# Fitting an antibody to a greasy patch on a Fluviicola SRPBCC protein

How can one binder cover an oily surface while also satisfying the charges and backbone groups beside it? That is the problem posed by this site on an SRPBCC family protein from Fluviicola, where hydrophobic helices meet strands and partly polar loops. All structures and effects described here come from computation, not experiment.

Target sequence: MLLKTDSSPVNAPAQKVFEFLSDAANIEQLLPKDKISDFQSDEKGCSFKAQGGIVIPLIYSMKEPNTKIVMESGEKAPFSYTLSIILKETGSTCEGHLEFEAQINMFMKMMVEKPLTNLFGVMTKNLQKQFE

Starting antibody Fv: VH: EVQLLESGGGLVQPGGSLRLSCAASGFPFSLFRMSWVRQAPGKGLEWVSAIDPGDGSTYYADSVKGRFTISRDNSKNTLYLQMNSLRAEDTAVYYCARDSGLFLTGFDLWGRGTLVTVSS VL: QSVLTQPPSVSAAPGQKVTISCSGSSSLGDDFDVSWYQQLPGTAPKLLIYDNDERPSGIPDRFSGSKSGTSATLGITGLQTGDEADYYCGTSDVSTGKSVFGGGTKLTVL

Co-folded model of the target and the binder:
């Protein structure tokens, strides 16, 4: 399964957005607060619990300066996935979008596709709001 | 077929104990938060307890906290409610209910319920 | 004090429209999501609406939901005698892991 958000303008240079996203504690500011609980973070990444009780870990696996951050599911996730945050400079500001990839069966895809699409839409909007 | 079936209800004296079971079939039980919801005769619905998939975190209504214990056995697709120190106000039909999934609000699958009567 | 408040009863004639309100207390804020349940006499509850306005498969479109601020509404059009039931709203609090139901509304079709 592959999900991509539309690109969204962010009113800051890619470097500032990249530095913000490279601190896992800041990922909390992107999440829908009324839909998650138990947010935790350290140098390696973060985790939170979705409304249905599923724990979603996001562990940094690659950081390409000012361009790309990749986070993975790690060992405790219910299935393997990656979440990539991609930045493109557009002069003095940038654009961002999310790409999510998971290897899951048809039942899991039907269960998570719409909720995850909505989550990533919220995350991109909240990223914009951070730099308004 | 997708279903939930409760059992273990019955008549018990105040201060007694009962263990309810809920057998799940036709869906991947281990992926879902499961709840118990009760309904006293002639009254409304009252959420009682829930247990998360994965880490097994448990949650309780204040009215039952310390007296009831929710648990699950994913290898048997079964949800349990151990009810101790029962009171007359615990008299109700107890429903097993499935949460509708990730980031969704609601219970989309219900059993037919099992009656618990607490009376001397 | 109930976290979700519903009128105890509503009534309307066959073929008419009825609405059932569900008001959340200020402690819920504005961002909670509402589900609606129908309970026919002697049966288990059935999910009618989730996420404020979404219908599960098999629920006719004459059932609708909406939410504005702390207030949610279930609408039923083309009212039928088979719609006589108790109706409950519900929500979940992610921070506590608890769920809650409104007190229920008895719908009578006259």
């Amino acid at each position: 399964m592959l999900l991509k958000t539309d690109s969204s303008p962010v009113n800051a240079p890619a470097q500032k957005v990249f530095e913000f996203l490279s601190d896992a504690a800041n990922i909390e500011q992107l999440l829908p607060k009324d839909k998650i609980s138990d947010f935790q973070s350290d140098e390696k990444g973060c985790s939170f619990k979705a409304q249905g009780g599923i724990v979603i870990p996001l562990i940094y696996s690659m950081k390409e300066p000012n361009t790309k951050i990749v986070m993975e599911s790690g060992e405790k996730a219910p299935f393997s996935y990656t979440l990539s945050i991609i930045l493109k400079e557009t002069g003095s500001t940038c654009e961002g979008h999310l790409e999510f990839e998971a290897q899951i069966n048809m039942f899991m895809k039907m269960m998570v596709e719409k909720p995850l699409t909505n989550l990533f839409g919220v995350m991109t909007k909240n990223l914009q709001k951070q730099f308004e | 077929e997708v279903q939930l079936l409760e059992s273990g209800g019955g008549l018990v004296q105040p201060g007694g104990s009962l263990r309810l079971s809920c057998a799940a079939s036709g869906f991947p039980f281990s992926l879902f938060r499961m709840s118990w919801v009760r309904q006293a005769p002639g009254k409304g619905l009252e959420w009682v307890s829930a247990i998360d998939p994965g880490d097994g975190s448990t949650y309780y209504a204040d009215s039952v906290k310390g007296r009831f214990t929710i648990s699950r056995d994913n290898s048997k697709n079964t949800l349990y409610l151990q009810m101790n120190s029962l009171r007359a106000e615990d008299t109700a039909v107890y429903y097993c209910a499935r949460d509708s999934g990730l980031f969704l609000t609601g219970f989309d699958l219900w059993g037919r319920g099992t009656l618990v009567t607490v009376s001397s | 004090q109930s976290v979700l408040t519903q009128p105890p009863s509503v009534s309307a004639a066959p073929g008419q429209k009825v609405t059932i309100s569900c008001s959340g207390s200020s402690s819920l804020g504005d961002d909670f999501d509402v589900s609606w349940y129908q309970q026919l006499p002697g049966t288990a509850p059935k999910l009618l609406i989730y996420d404020n306005d979404e219908r599960p498969s098999g629920i006719p479109d004459r059932f609708s939901g909406s939410k504005s601020g702390t207030s949610a509404t279930l609408g039923i059009t083309g009212l039928q005698t088979g719609d006589e039931a108790d109706y409950y709203c519900g929500t979940s609090d992610v921070s506590t892991g608890k769920s809650v139901f409104g007190g229920g509304t008895k719908l009578t079709v006259l």

H: and L: mark the antibody's heavy and light chains, each numbered sequentially, while unprefixed residues belong to the target. Each variant is built from and compared with the parent sequence, meaning the best design so far.

## CDR-H3 and the helical face

Would H:G101F + H:T105S leave the antibody binding any differently from the parent sequence? Yes, more strongly, the prediction says, and both edits carry forward. H:G101 only grazes G52, whereas H:F101 lies against I54, M108, M111 and V112. H:S105 gives up the threonine's hydrogen bond to Q51. Covering the hydrophobic patch probably outweighs that loss, though the edits are not tested separately.

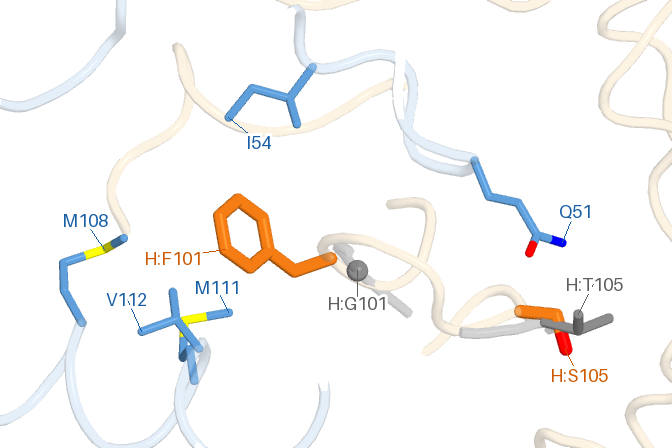
H:G101F + H:T105S near Q51, I54, M108, M111 and V112, with old side chains gray, new ones orange and target residues blue. Throughout, dashed lines are the polar contacts of just the one model drawn; some don't hold up in repeat predictions, and the text doesn't count them.

If H:F32L + H:F103H is introduced, does binding go down? Yes, predicted binding drops sharply. H:L32 keeps the contact with M111, but H:H103 trades the phenylalanine's contacts with K35, A50, I56 and L119 for P115. A smaller, more polar ring seems poorly suited to this largely nonpolar pocket.

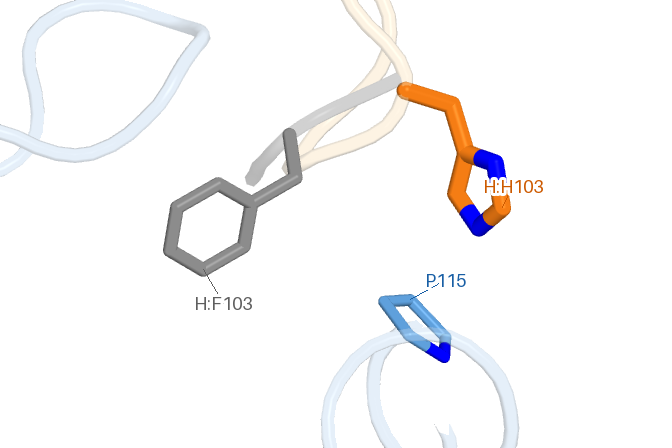
H:F103H beside P115, with the old binder laid onto the new pose.

Does H:F101M + H:L102S bring about stronger binding? No, modelled binding weakens greatly. H:M101 retains I54, M108 and M111 but misses V112. H:L102 rests on P115 and L116, while serine merely brushes M111 and P115, which suggests that too much hydrophobic cover is lost.

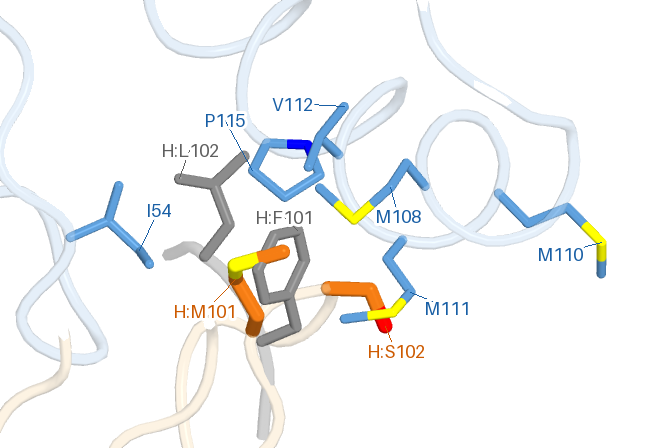
H:F101M + H:L102S near I54, M108, M111, V112 and P115, with the old binder laid onto the new pose.

## The heavy-chain loops around I54 and P78

What should H:L31F + H:G54F + H:L104G do to the strength of binding? Probably strengthen it, and this variant becomes the parent sequence. H:F31 keeps the leucine's partners, P78 and M108, while H:F54 reaches I54 and P78 from a position that had no stable contact. H:G104, like the leucine, only skims Q51, but H:L102 gains a backbone hydrogen bond with G52. Both the added ring and a more flexible loop may help.

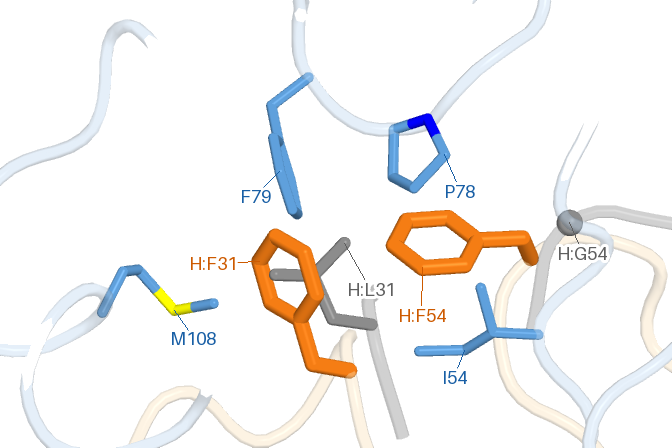
H:L31F + H:G54F near I54, P78, F79 and M108.

Does the H:R33F + H:F54R + H:F101W variant gain or lose affinity? It is predicted to lose a great deal, although its placement on the target is unreliable, so its contacts are unknown. In the parent sequence, H:R33 hydrogen-bonds to the Q51 backbone, which a phenylalanine side chain cannot do. H:F54 meets I54 and P78, and H:F101 meets I54, M111 and V112, surfaces that may not tolerate a charge or a larger ring, respectively.

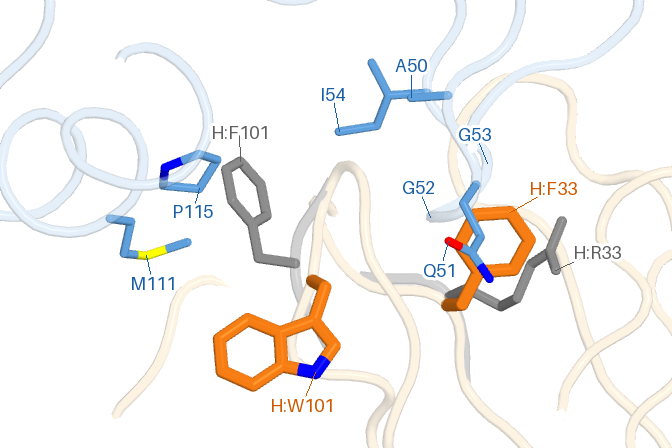
H:R33F + H:F101W near Q51, G52, I54 and M111, with the variant laid onto the earlier design's pose.

Would H:F31L + H:F101G + H:G104L change how the antibody binds? Yes, it is expected to bind far more weakly. H:L31 keeps M108 but loses P78, and H:G101 abandons I54, M111 and V112. H:L104 finds no lasting partner, and the backbone bond between H:L102 and G52 disappears. Uncovered hydrophobic surface is a likely cost.

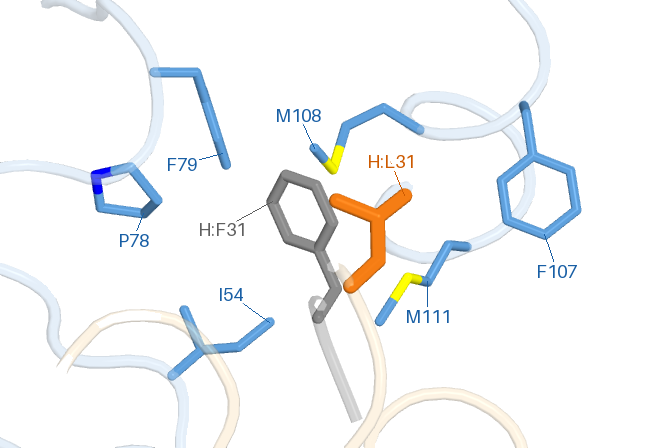
H:F31L near P78, F79 and M108.

## The light chain and the polar rim

With L:Y50W + L:S92T, does binding go down? Yes, it falls steeply in the model. The original residues only graze K114 and Q51, respectively, and their replacements make no consistent contact. Such small changes hardly explain the result, though the cost may be indirect, since the hydrogen bonds from H:S57 to K49 and from H:L102 to G52 also vanish.

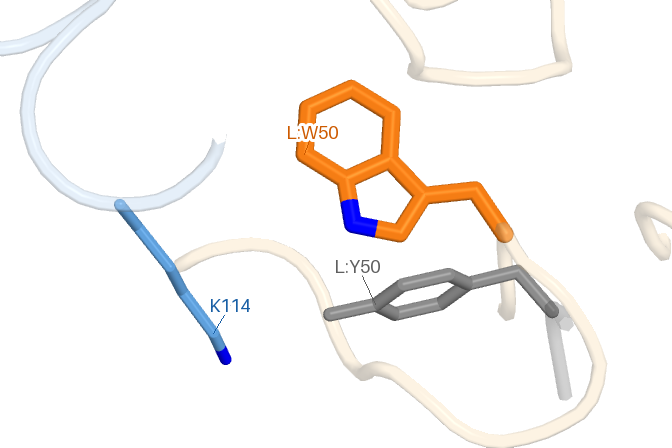
L:Y50W near K114.

Does H:D99H + H:S100G + L:V94I bring about stronger binding? Yes, stronger binding is predicted, and all three edits join the parent sequence. Neither H:D99 nor H:H99 holds a target contact, and H:G100 skims G52 as the serine does. L:I94 keeps the valine's contacts with K35, I36 and Q51 but drops D34. Meanwhile H:P53 gains I54 as H:F101 loses it. These contacts do not clearly account for the gain.

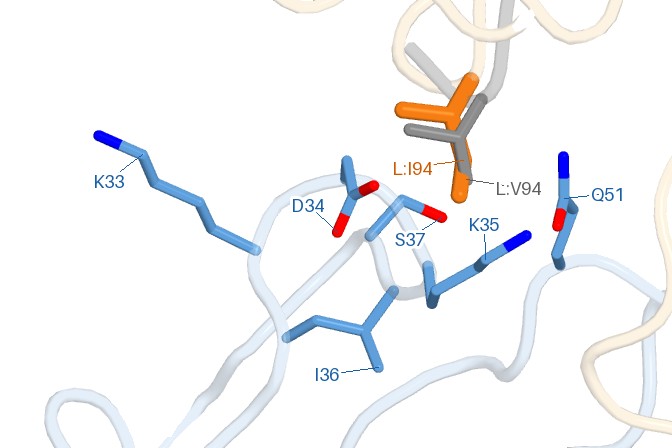
L:V94I near D34, K35, I36, S37 and Q51.

## The central strand and its flanks

What would you expect from H:P28L + H:F31M + H:P53D? Probably much weaker binding. H:L28 keeps F107 and M111, but H:M31 makes only glancing contacts in place of the ring's hold on F79 and M108. H:D53 swaps the proline's contacts with G53 and I54 for a backbone hydrogen bond with G52. Other new bonds to G52 apparently cannot compensate, as the H:D52 salt bridge with K49 and the H:R33 bond to Q51 also break.

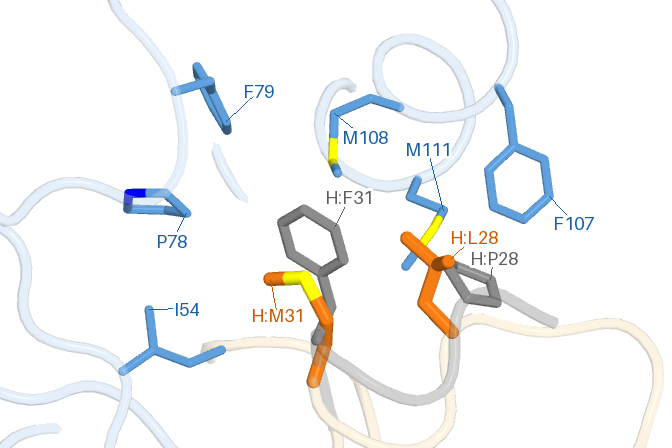
H:P28L + H:F31M near F79, F107, M108 and M111.

Does H:F103K + L:D31N + L:I94S gain or lose affinity? It loses computed affinity by a wide margin. H:F103 nestles among K35, F48, A50 and L119, with a backbone hydrogen bond to K35, whereas lysine only brushes Q51 and G52. L:S94 gives up K35, I36 and Q51, and L:N31 loses a faint contact with D34. Polar side chains seem unable to replace the two hydrophobic anchors.

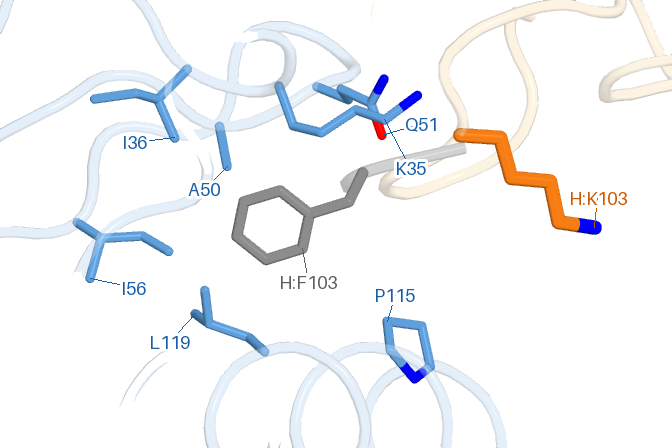
H:F103K near K35, A50, Q51, I56 and L119.

Would H:F31L + H:F54I + H:S105I bind any differently from the parent sequence? Yes, far more weakly, according to the model. H:L31 loses F79, while H:I54 loses P78 and scarcely reaches the target's I54. H:I105 meets Q51 more fully than serine does, but H:F103 loses its backbone bond to K35. Greasiness alone seems insufficient here, where the rings offer more reach.

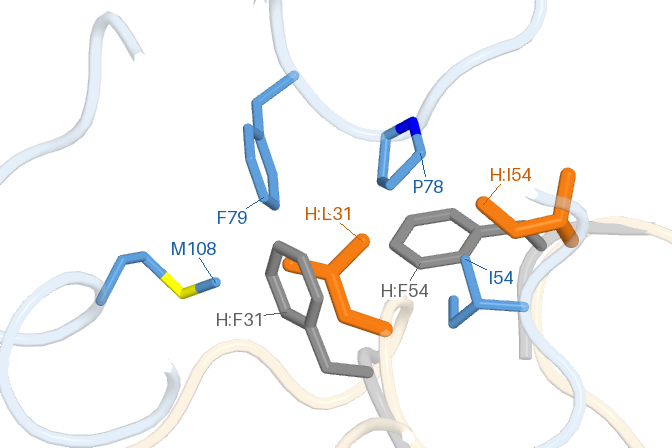
H:F31L + H:F54I near I54, P78, F79 and M108.

If H:F101V + H:L102T + H:F103Y goes in, does binding go down? Yes, the predicted drop is large. H:V101 keeps M111 and exchanges V112 for I54. H:T102 loses the leucine's grip on A50, I54 and P115, along with the G52 backbone bond. H:Y103 leaves F48 and A50, reaches P32 and N118, and hydrogen-bonds with Q51 and the L119 backbone. These polar bonds apparently do not repay the lost hydrophobic fit.

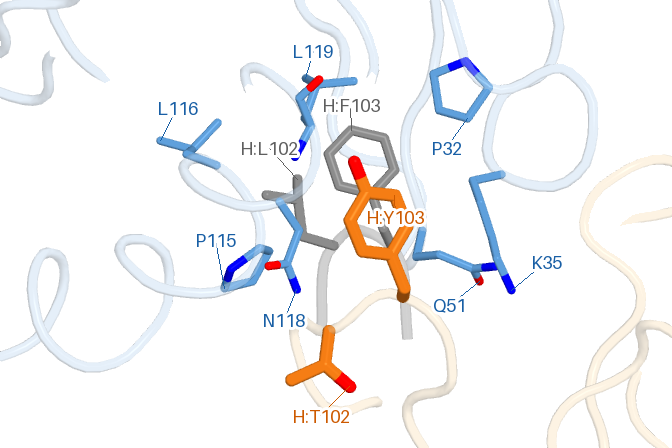
H:L102T + H:F103Y near P32, K35, Q51, P115, N118 and L119.

Does H:F101G + H:G104L bring about stronger binding? No, computed binding weakens greatly. H:G101 gives up M111 and V112, and H:L104 skims Q51 just as glycine does. The hydrogen bonds from H:R33 to Q51, H:L102 to G52 and H:F103 to K35 all disappear. H:F31 is intact this time, so these two reversions suffice for a large predicted loss.

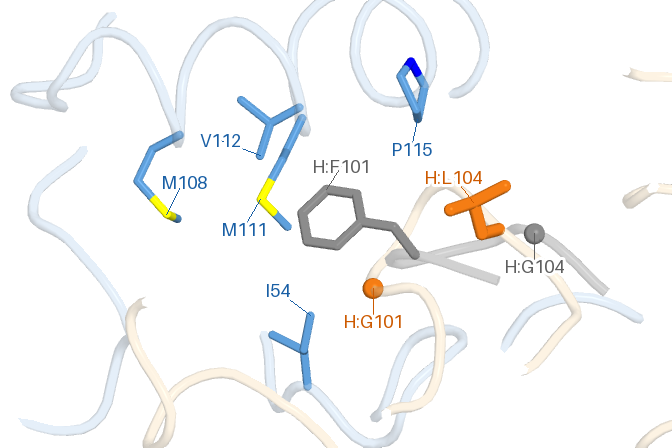
H:F101G + H:G104L near I54, M108, M111, V112 and P115.

What might H:D52T + H:F54H + H:F101H do to binding? Probably weaken it severely, though the modelled complex is too uncertain to yield contacts. Threonine cannot reproduce the H:D52 salt bridge with K49. The histidines also bring polar rings to positions that face I54 and P78, and M111 and V112, which may add to the cost.

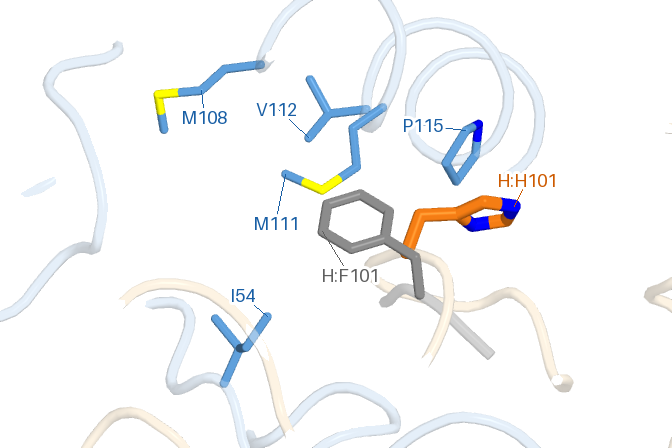
H:F101H near I54, M108, M111, V112 and P115.

Does H:F31I + H:Y59N + L:I94H gain or lose affinity? It is expected to lose heavily. H:I31 keeps M108 but not F79, and H:N59 loses the tyrosine's slight contact with K49. L:H94 only brushes D34 and K35, where isoleucine rests against K35, I36 and Q51. The H:D52 salt bridge and the H:R33 bond to Q51 also go, suggesting a wider shift in fit.

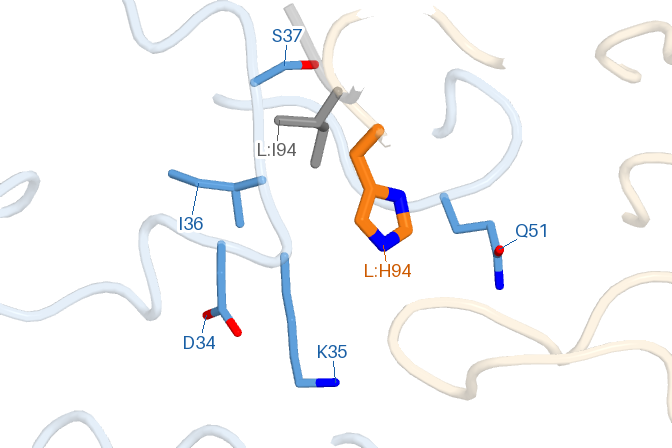
L:I94H near D34, K35, I36, S37 and Q51.

## What the target wants from a binder

The best design carries H:L31F + H:G54F + H:D99H + H:S100G + H:G101F + H:L104G + H:T105S + L:V94I. Its interface is modelled with confidence, and its predicted binding is far stronger than that of the starting antibody.

Final sequence: VH: EVQLLESGGGLVQPGGSLRLSCAASGFPFSFFRMSWVRQAPGKGLEWVSAIDPFDGSTYYADSVKGRFTISRDNSKNTLYLQMNSLRAEDTAVYYCARHGFLFGSGFDLWGRGTLVTVSS VL: QSVLTQPPSVSAAPGQKVTISCSGSSSLGDDFDVSWYQQLPGTAPKLLIYDNDERPSGIPDRFSGSKSGTSATLGITGLQTGDEADYYCGTSDISTGKSVFGGGTKLTVL

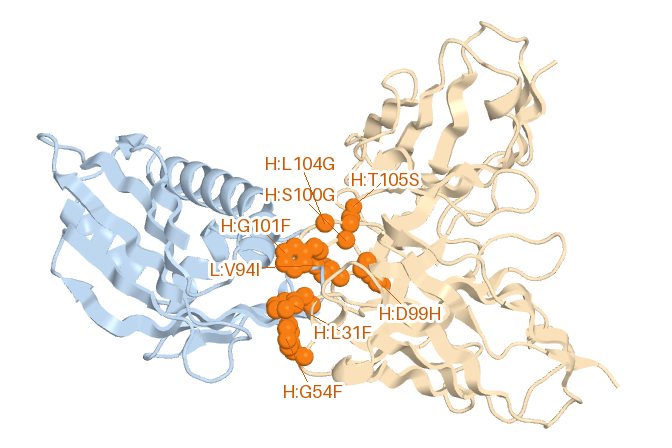
The whole final complex, with the target pale blue, the binder pale orange and the side chains that differ from the start as orange spheres.

The predictions favor four phenylalanines: H:F31 against F79 and M108, H:F54 against I54 and P78, H:F101 against M111 and V112, and H:F103 among K35, F48, A50 and L119. They also favor aliphatic side chains at H:L102, facing A50, I54 and P115, and at L:I94, facing K35, I36 and Q51.

Around this core, the favored design pairs K49 with H:D52 and H:D55, and K35 with L:D33 and L:D51. It keeps hydrogen bonds from H:R33 to the Q51 backbone and from the CDR-H3 backbone to G52 and K35, perhaps helped by H:G104.

The predictions disfavor shrinking the hydrophobic anchors, making them polar or charged, and trading their fit for extra hydrogen bonds. Because every variant combines edits, these preferences are inferred from patterns and are not established for any single residue.